# Fitting a nanobody to a clan AA aspartic protease

The target is a clan AA aspartic protease from Planctomycetales, possibly a single domain of it: MIGYVDEKLRALVPIRIASPGSYSFQPCWAWVDTAFNGTVVLPRSIAESLQLPMESSADAVLADGTIVAMETFRCQIEWLGGTYETQIVTNEGEYPLLGTMLLSGKCLTIDCVSRNVSIR

The starting binder is a nanobody: QVQLVESGGGLVRTGGSLRLSCAASGSIKKIVMWKWYRQAPGLQREWIATIFSDGSTNYASSVEGRFTGSRENEETVYLYLNNLEPEDTAVYYCEVIEKVTAEAYWGQGTQVTVSS

The predicted pose of the binder on its target:
Amino acid sequence: MIGYVDEKLRALVPIRIASPGSYSFQPCWAWVDTAFNGTVVLPRSIAESLQLPMESSADAVLADGTIVAMETFRCQIEWLGGTYETQIVTNEGEYPLLGTMLLSGKCLTIDCVSRNVSIR
Amino acid sequence: QVQLVESGGGLVRTGGSLRLSCAASGSIKKIVMWKWYRQAPGLQREWIATIFSDGSTNYASSVEGRFTGSRENEETVYLYLNNLEPEDTAVYYCEVIEKVTAEAYWGQGTQVTVSS
Repeated sequence: MIGYVDEKLRALVPIRIASPGSYSFQPCWAWVDTAFNGTVVLPRSIAESLQLPMESSADAVLADGTIVAMETFRCQIEWLGGTYETQIVTNEGEYPLLGTMLLSGKCLTIDCVSRNVSIR
Repeated sequence: QVQLVESGGGLVRTGGSLRLSCAASGSIKKIVMWKWYRQAPGLQREWIATIFSDGSTNYASSVEGRFTGSRENEETVYLYLNNLEPEDTAVYYCEVIEKVTAEAYWGQGTQVTVSS
């Protein structure tokens, strides 16, 4: 799979997203985020447009040690020829974030000179 | 509905030049990049050039220095083929990548034939 480095130096790769049980996948760019240890974080707008089912909250620990409940959603992610059913949280970003769980067992190369992003 | 039309192919002698174009029309919102490929008979399709919407370009080593890509406008790019050699004979394809969705669209290809 081939992605690119955009004008803001973000490493973007293509993914496809669907509601659980749907065969209608929506393609989009995802921003690789090696500091995120999950599968993906979706912009709220995408989660809403796909009408992703909300699940119970998951606990998150804030910087001050406070535990809060965060809303999660279920979706399917198509990535590198595989399909993953996963729970995700949302943010207000422009692109989905692609986390390290989807990079496991892969060699990611981000070349800011050629602007190529590749995975093998 | 997106329509891509490559054009500008033809027959040319060794050392000659051609200008290929890739024109996108229809429901295309924004294009992030155009990629040029070629496929010679019996060979796999080969990437040769990328033109980004910001005007930057990348080339395969096999064509660097001889081929030049440029963006005409939001919907059209050119590929200038210079110092053509018989091994450049191929069908040349344009791929357009949409900025928001990463959707790819392909043209039908244009034949380039370089005679000795």

The site spans the target's strands around Y4, W29 and R115, along with nearby loops. Residues are numbered sequentially along each chain, not by an antibody scheme. All structures and effects on binding come from computer prediction, not laboratory testing. Each round makes replacements in the parent sequence, the best binder so far.

## Round 1

Binder V32 in CDR1 rests on target Y4. In CDR3, E98 makes a backbone hydrogen bond with target W29, and V100 grazes target C28 and W29. Can V32T, E98D and V100I be regarded as beneficial for predicted binding?

No, they are predicted to be highly detrimental. The binder cannot be placed reliably, so the cause is unclear, though threonine's polar hydroxyl may suit the Y4 ring poorly.

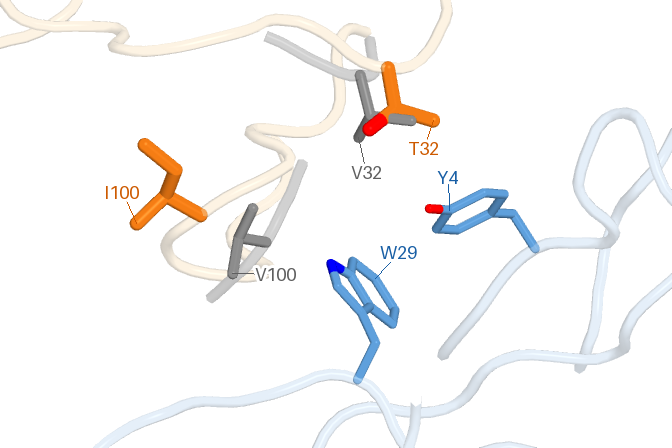
V32T and V100I near target Y4 and W29, with old side chains gray, new ones orange and target residues blue. Throughout, dashed lines are the polar contacts of just the one model drawn; the description keeps to bonds found in a majority of the models.

## Round 2

Binder F52 in CDR2 lies against target Y4 and R115. Is F52A a good or a bad idea for modelled binding?

A good one: predicted affinity rises, and F52A joins the parent sequence. Alanine only brushes R115, and the binder shifts. Its M33 trades target W29 for R115, while its K35 gains hydrogen bonds to target N116 and the R115 backbone. Binder D54 loses a salt bridge to R115, and N58 a bond to the target's S114 backbone. Removing the bulky ring probably lets the binder settle into a better position.

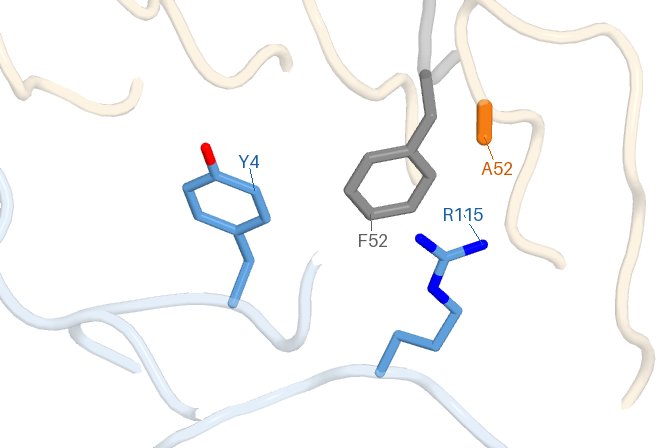
F52A beside target Y4 and R115.

## Round 3

Binder M33 sits against target Y4 and R115, E98 skims target W29, and K99 has a backbone hydrogen bond to W29. Are M33L, E98D and K99E tolerated without loss of predicted affinity?

No, much of it is lost. The new residues keep those contacts, but binder K35 loses the R115 backbone and A102 leaves target P27 and C28. Branched leucine may fit less well than flexible methionine, although its effect is not isolated.

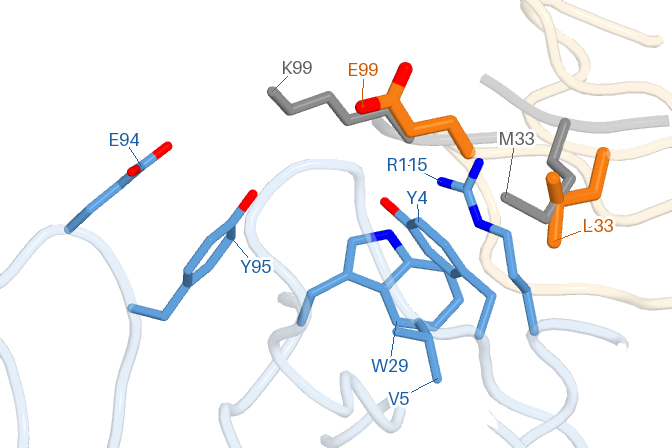
M33L and K99E with target Y4, W29, Y95 and R115.

## Round 4

Binder V32, M33 and I97 all touch target Y4, with M33 also reaching R115 and I97 reaching W29. What do V32E, M33I and I97A do to predicted affinity?

They lower it sharply, although those contacts persist and binder E103 gains a salt bridge to target R16. E32 brings a negative charge near target E7, and alanine offers the aromatic rings less surface than isoleucine. Either could contribute.

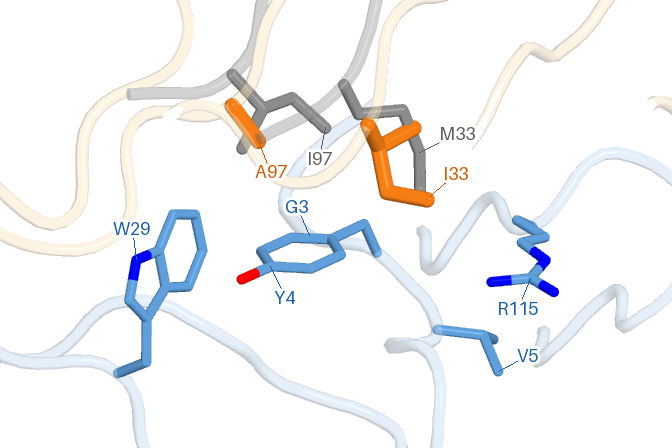
M33I and I97A with target Y4, W29 and R115.

## Round 5

In CDR2, T50 hydrogen-bonds to the target's S114 backbone, A52 grazes target R115, and S56 hydrogen-bonds to R115. Is the target expected to be bound less tightly after T50I, A52R and S56D?

Yes, far less tightly, and no dependable binding arrangement emerges. Plausibly, isoleucine forfeits a useful hydroxyl, while arginine restores bulk at 52 and puts a positive charge near R115.

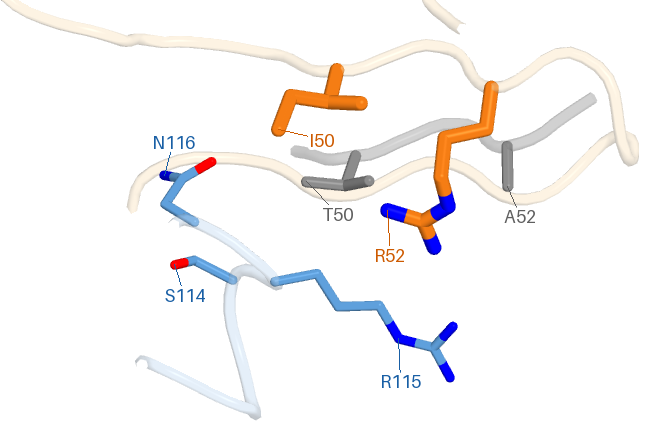
A52R and T50I near target S114, R115 and N116.

## Round 6

Binder K35 in CDR1 lies against target N116, hydrogen-bonding to it and to the R115 backbone. Can K35R be regarded as beneficial in the model?

No, it is predicted to be inconsequential, and the parent sequence stays. Arginine keeps those bonds and adds the target's G3 backbone, while binder E103 pairs with target R16. However, binder Y37 loses its bond to N116 and E95 leaves target M1, so gains and losses may cancel.

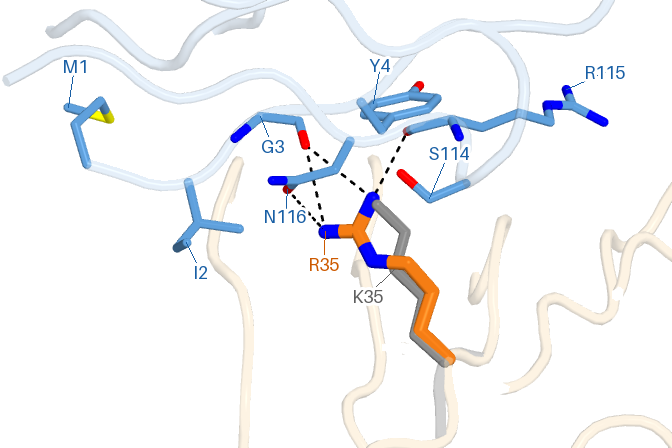
K35R with target G3, R115 and N116.

## Round 7

Binder K35 holds target N116 and the R115 backbone, while E98 and T101 in CDR3 only skim target W29 and P27, respectively. Are K35R, E98D and T101E a good or a bad idea for modelled binding?

A very good one: predicted affinity rises greatly, and all three enter the parent sequence. R35 again adds target G3 as binder Y37 loses N116. D98 and E101 form backbone hydrogen bonds with target W29 and R16, respectively, and binder E103 makes its salt bridge to R16. Since K35R alone is neutral, the gain seems to need one or both CDR3 replacements, perhaps because they seat the loop better.

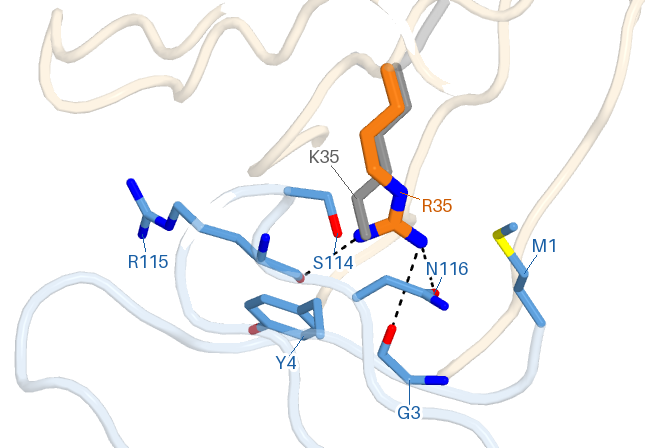
K35R beside target G3, Y4, R115 and N116.

## Round 8

Binder V32 contacts target Y4, S56 hydrogen-bonds to target R115, and D98 has its backbone bond to W29. Are V32I, S56E and D98N tolerated without loss of predicted affinity?

No, the predicted loss is large. I32 and N98 keep their contacts, and E56 even forms a salt bridge with R115, while binder A102 slips off target P27. These small changes do not explain the drop.

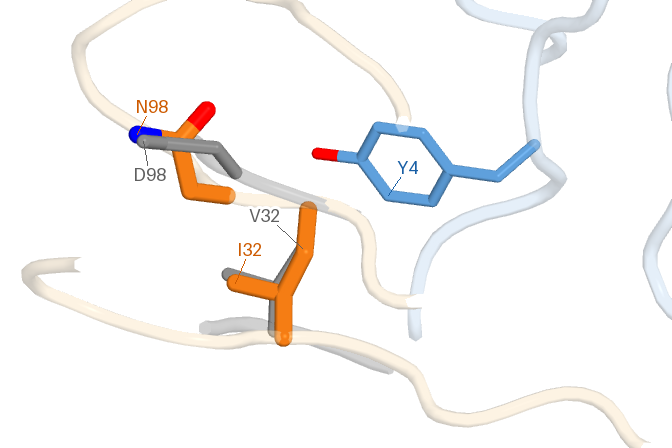
V32I and D98N with target Y4.

## Round 9

Binder S56 bonds to target R115, K99 bonds to target Y95 and through the backbone to W29, and A102 nestles against target P14, P27, C28 and W29. What do S56R, K99R and A102I do to predicted affinity?

They lower it steeply. R99 trades Y95 for a salt bridge to target E7, but R56 sits near the like-charged R115. I102 keeps alanine's partners, yet the binder's R35–G3, D98–W29 and E101–R16 hydrogen bonds to the target vanish. Repulsion and crowding are both plausible causes.

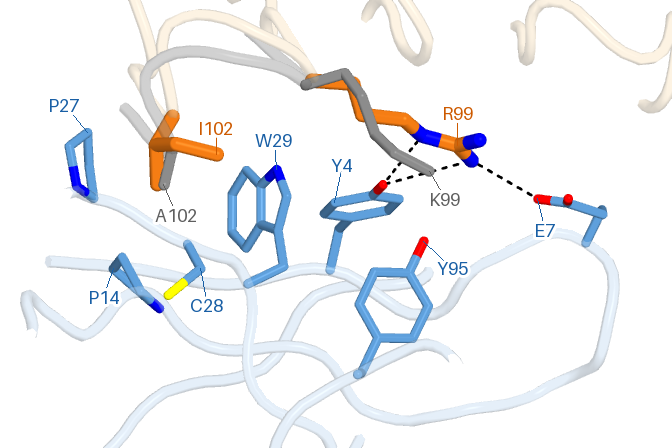
A102I and K99R with target E7, P14, P27, W29 and Y95.

## Round 10

Binder Y59 in CDR2 has no lasting contact with the target. Is the target expected to be bound less tightly after Y59L?

No, about equally tightly, and the parent sequence keeps Y59. Leucine makes no steady contact either, which probably explains the indifference, though binder R35 loses its hydrogen bond to target N116.

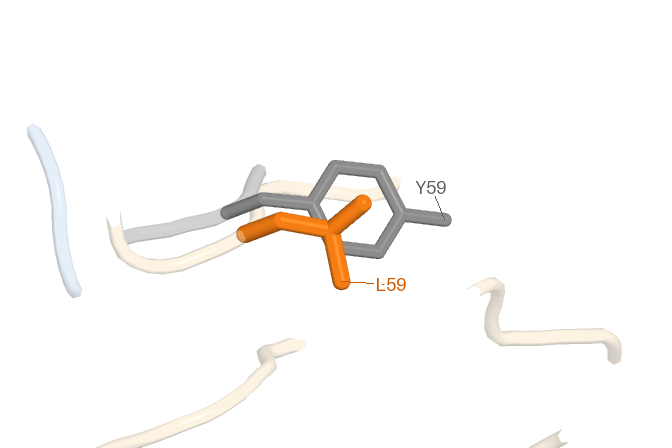
Y59L, with no target residue close enough to draw.

## Round 11

Binder V32 touches target Y4, S56 bonds to R115, and A102 fits against target P14 and P27 through W29. Can V32T, S56R and A102S be regarded as beneficial for predicted binding?

No, they are predicted to be very detrimental, leaving the binder's position uncertain. Hydroxyls at two nonpolar contacts may be costly, as may a positive charge near R115.

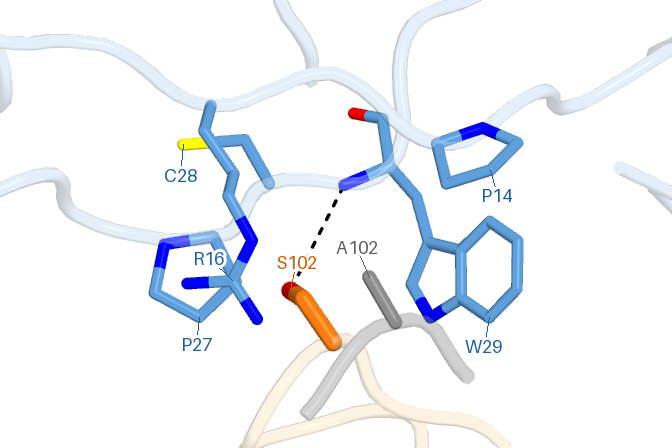
A102S near target P14, P27, C28 and W29.

## Round 12

Binder R35 bonds to target G3, R115 and N116, S56 bonds to R115, and E101 has a backbone bond to target R16. Are R35K, S56K and E101T a good or a bad idea for modelled binding?

A bad one: predicted binding drops heavily. K35 touches target M1 but misses G3, K56 hardly reaches R115, and T101 gives up R16. Binder A102 also leaves target P14. Undoing part of round 7 probably loosens CDR3, though K56 may share the blame.

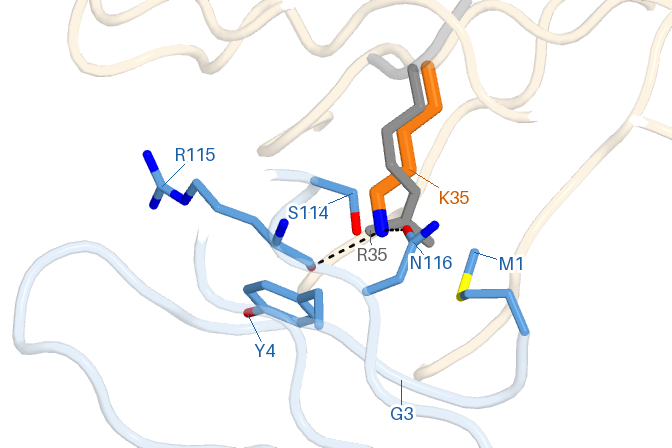
R35K with target M1, G3, R115 and N116.

## Round 13

Binder A102 tucks its methyl group against target P14, P27, C28 and W29. Is A102F tolerated without loss of predicted affinity?

No, predicted affinity falls. Phenylalanine loses P14, and the same hydrogen bonds from binder R35, D98 and E101 disappear as in round 9. Binder N58 and A104 gain contacts with target V113 and I2, respectively, without making up the loss. This lone replacement suggests that bulk at 102 disturbs the surrounding interface.

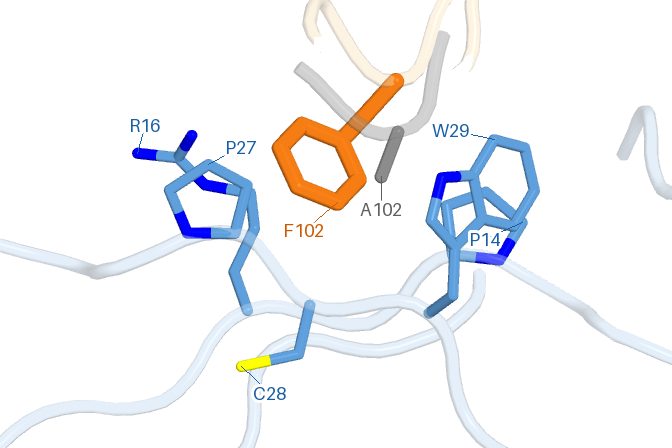
A102F with target P14, R16, P27, C28 and W29.

## Round 14

Binder D54 in CDR2 lies near the like-charged target E7. In CDR3, E95 brushes target M1, and K99 bonds to target W29 and Y95. What do D54Y, E95I and K99E do to predicted affinity?

They raise it, and all three join the parent sequence. Y54 hydrogen-bonds to the target's V5 backbone and lies across D6, E7 and R115. I95 grazes target I2, which binder A104 and W106 now contact, and binder N58 bonds to the target's V113 backbone. E99 keeps only W29, while binder S56 and D98 lose their bonds.

Exchanging a repulsive charge for a broad aromatic contact is an appealing explanation, but D54Y is not tested alone. K99E also appears in the losing round 3, so its own contribution is unknown.

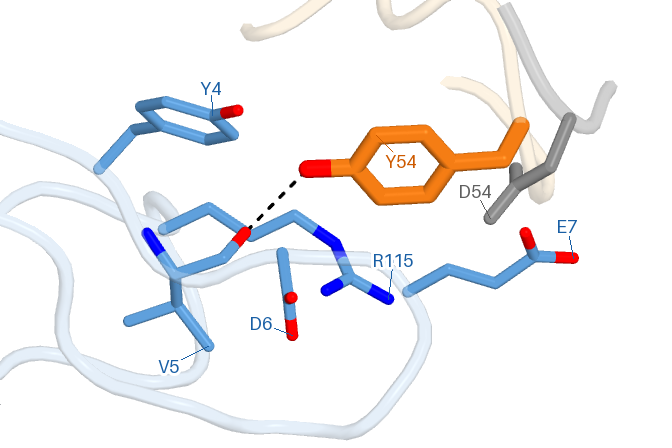
D54Y with target V5, D6, E7 and R115.

## Round 15

Binder R35 bonds to target G3, R115 and N116, I97 rests on target Y4 and W29, and E103 pairs with target R16. Is the target expected to be bound less tightly after R35K, I97R and E103V?

Yes, much less tightly, with no trustworthy placement. Arginine at 97 may bury a charge at a hydrophobic contact, and valine cannot form the salt bridge.

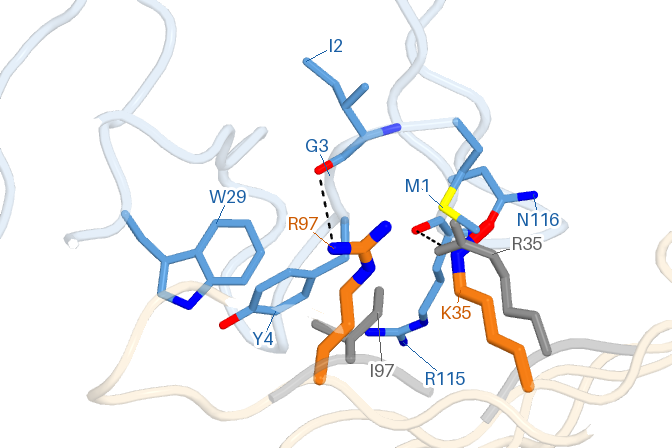
R35K and I97R near target G3, Y4, W29 and N116.

## Round 16

Binder R35 reaches target G3, R115 and N116, E101 bonds to R16, and A102 contacts target P27, C28 and W29. Can R35K, E101T and A102P be regarded as beneficial for predicted binding?

No, they are predicted to be strongly detrimental. P102 adds target P14 and K35 adds M1 and the S114 backbone, but the G3 and R16 hydrogen bonds are gone. This echoes round 12, and rigid proline may also constrain CDR3 unfavorably.

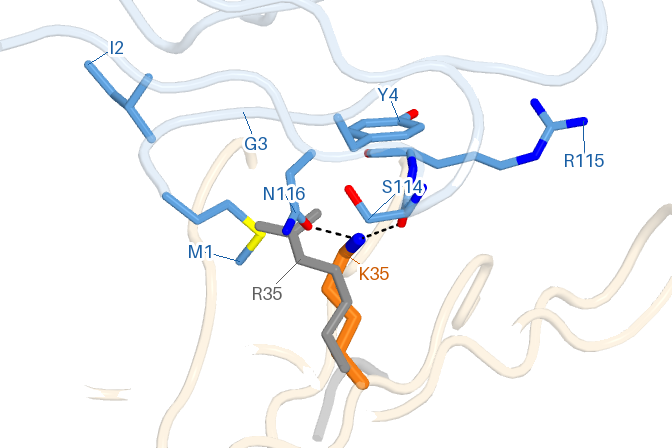
R35K beside target M1, G3, S114, R115 and N116.

## Round 17

Binder R35 bonds to target G3, R115 and N116, I95 skims target I2, and E103 pairs with R16. Are R35D, I95P and E103V a good or a bad idea for modelled binding?

A bad one: predicted binding collapses, and the binder has no reliable position. Aspartate is short and cannot donate arginine's hydrogen bonds, proline may distort the strand leading into CDR3, and valine removes the charge facing R16. Any of these could be responsible.

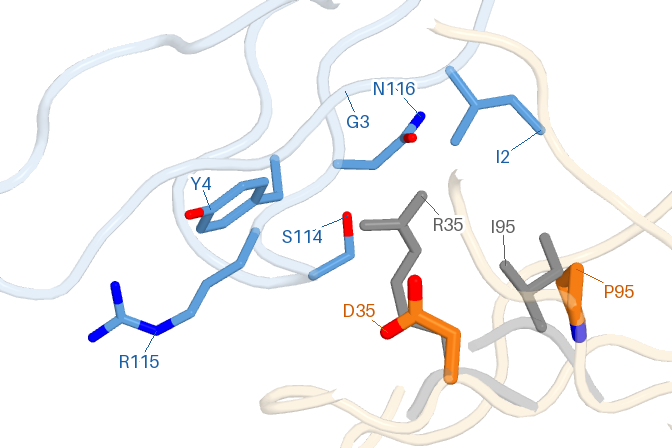
R35D and I95P, overlaid on the parent's pose, with target I2, G3, R115 and N116.

## What the target wants

The best design comes from round 14 and carries K35R, F52A, D54Y, E95I, E98D, K99E and T101E. Its interface is modelled with confidence, and it is predicted to bind far better than the starting nanobody.

Its sequence is: QVQLVESGGGLVRTGGSLRLSCAASGSIKKIVMWRWYRQAPGLQREWIATIASYGSTNYASSVEGRFTGSRENEETVYLYLNNLEPEDTAVYYCIVIDEVEAEAYWGQGTQVTVSS

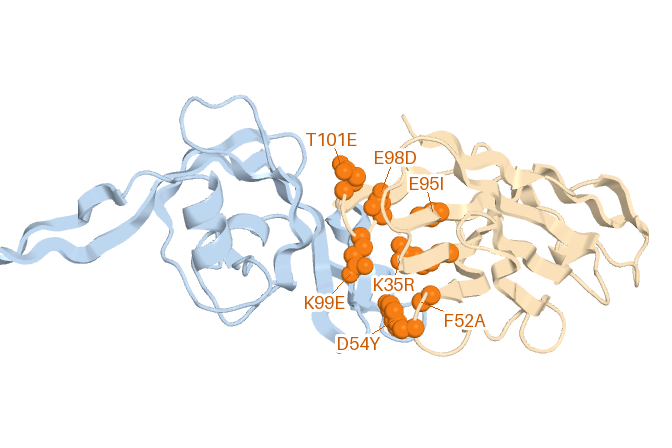
The final complex, with the target pale blue, the binder pale orange and side chains that differ from the start as orange spheres.

The predictions favor nonpolar binder residues against target Y4 and W29, supplied by V32, M33 and I97. Binder A104 and framework W106 cover target I2, while framework W47 covers target V113 and S114. Around the target's C-terminal strand, they favor a long hydrogen-bond donor at binder 35, with T50 and N58 bonding to the backbone nearby. Tyrosine at 54 appears to suit target V5 through E7. In CDR3, E99 and E101 provide backbone bonds to target W29 and R16, and the acidic E103 pairs with R16.

The clearest evidence, from single replacements, favors alanine over phenylalanine at both 52 and 102. The combined replacements argue more tentatively against positive charge at 56, negative charge near target E7 at 32 or 54, polar groups at 32 or 102, shrinking or charging I97, and removing the acid at 101 or 103.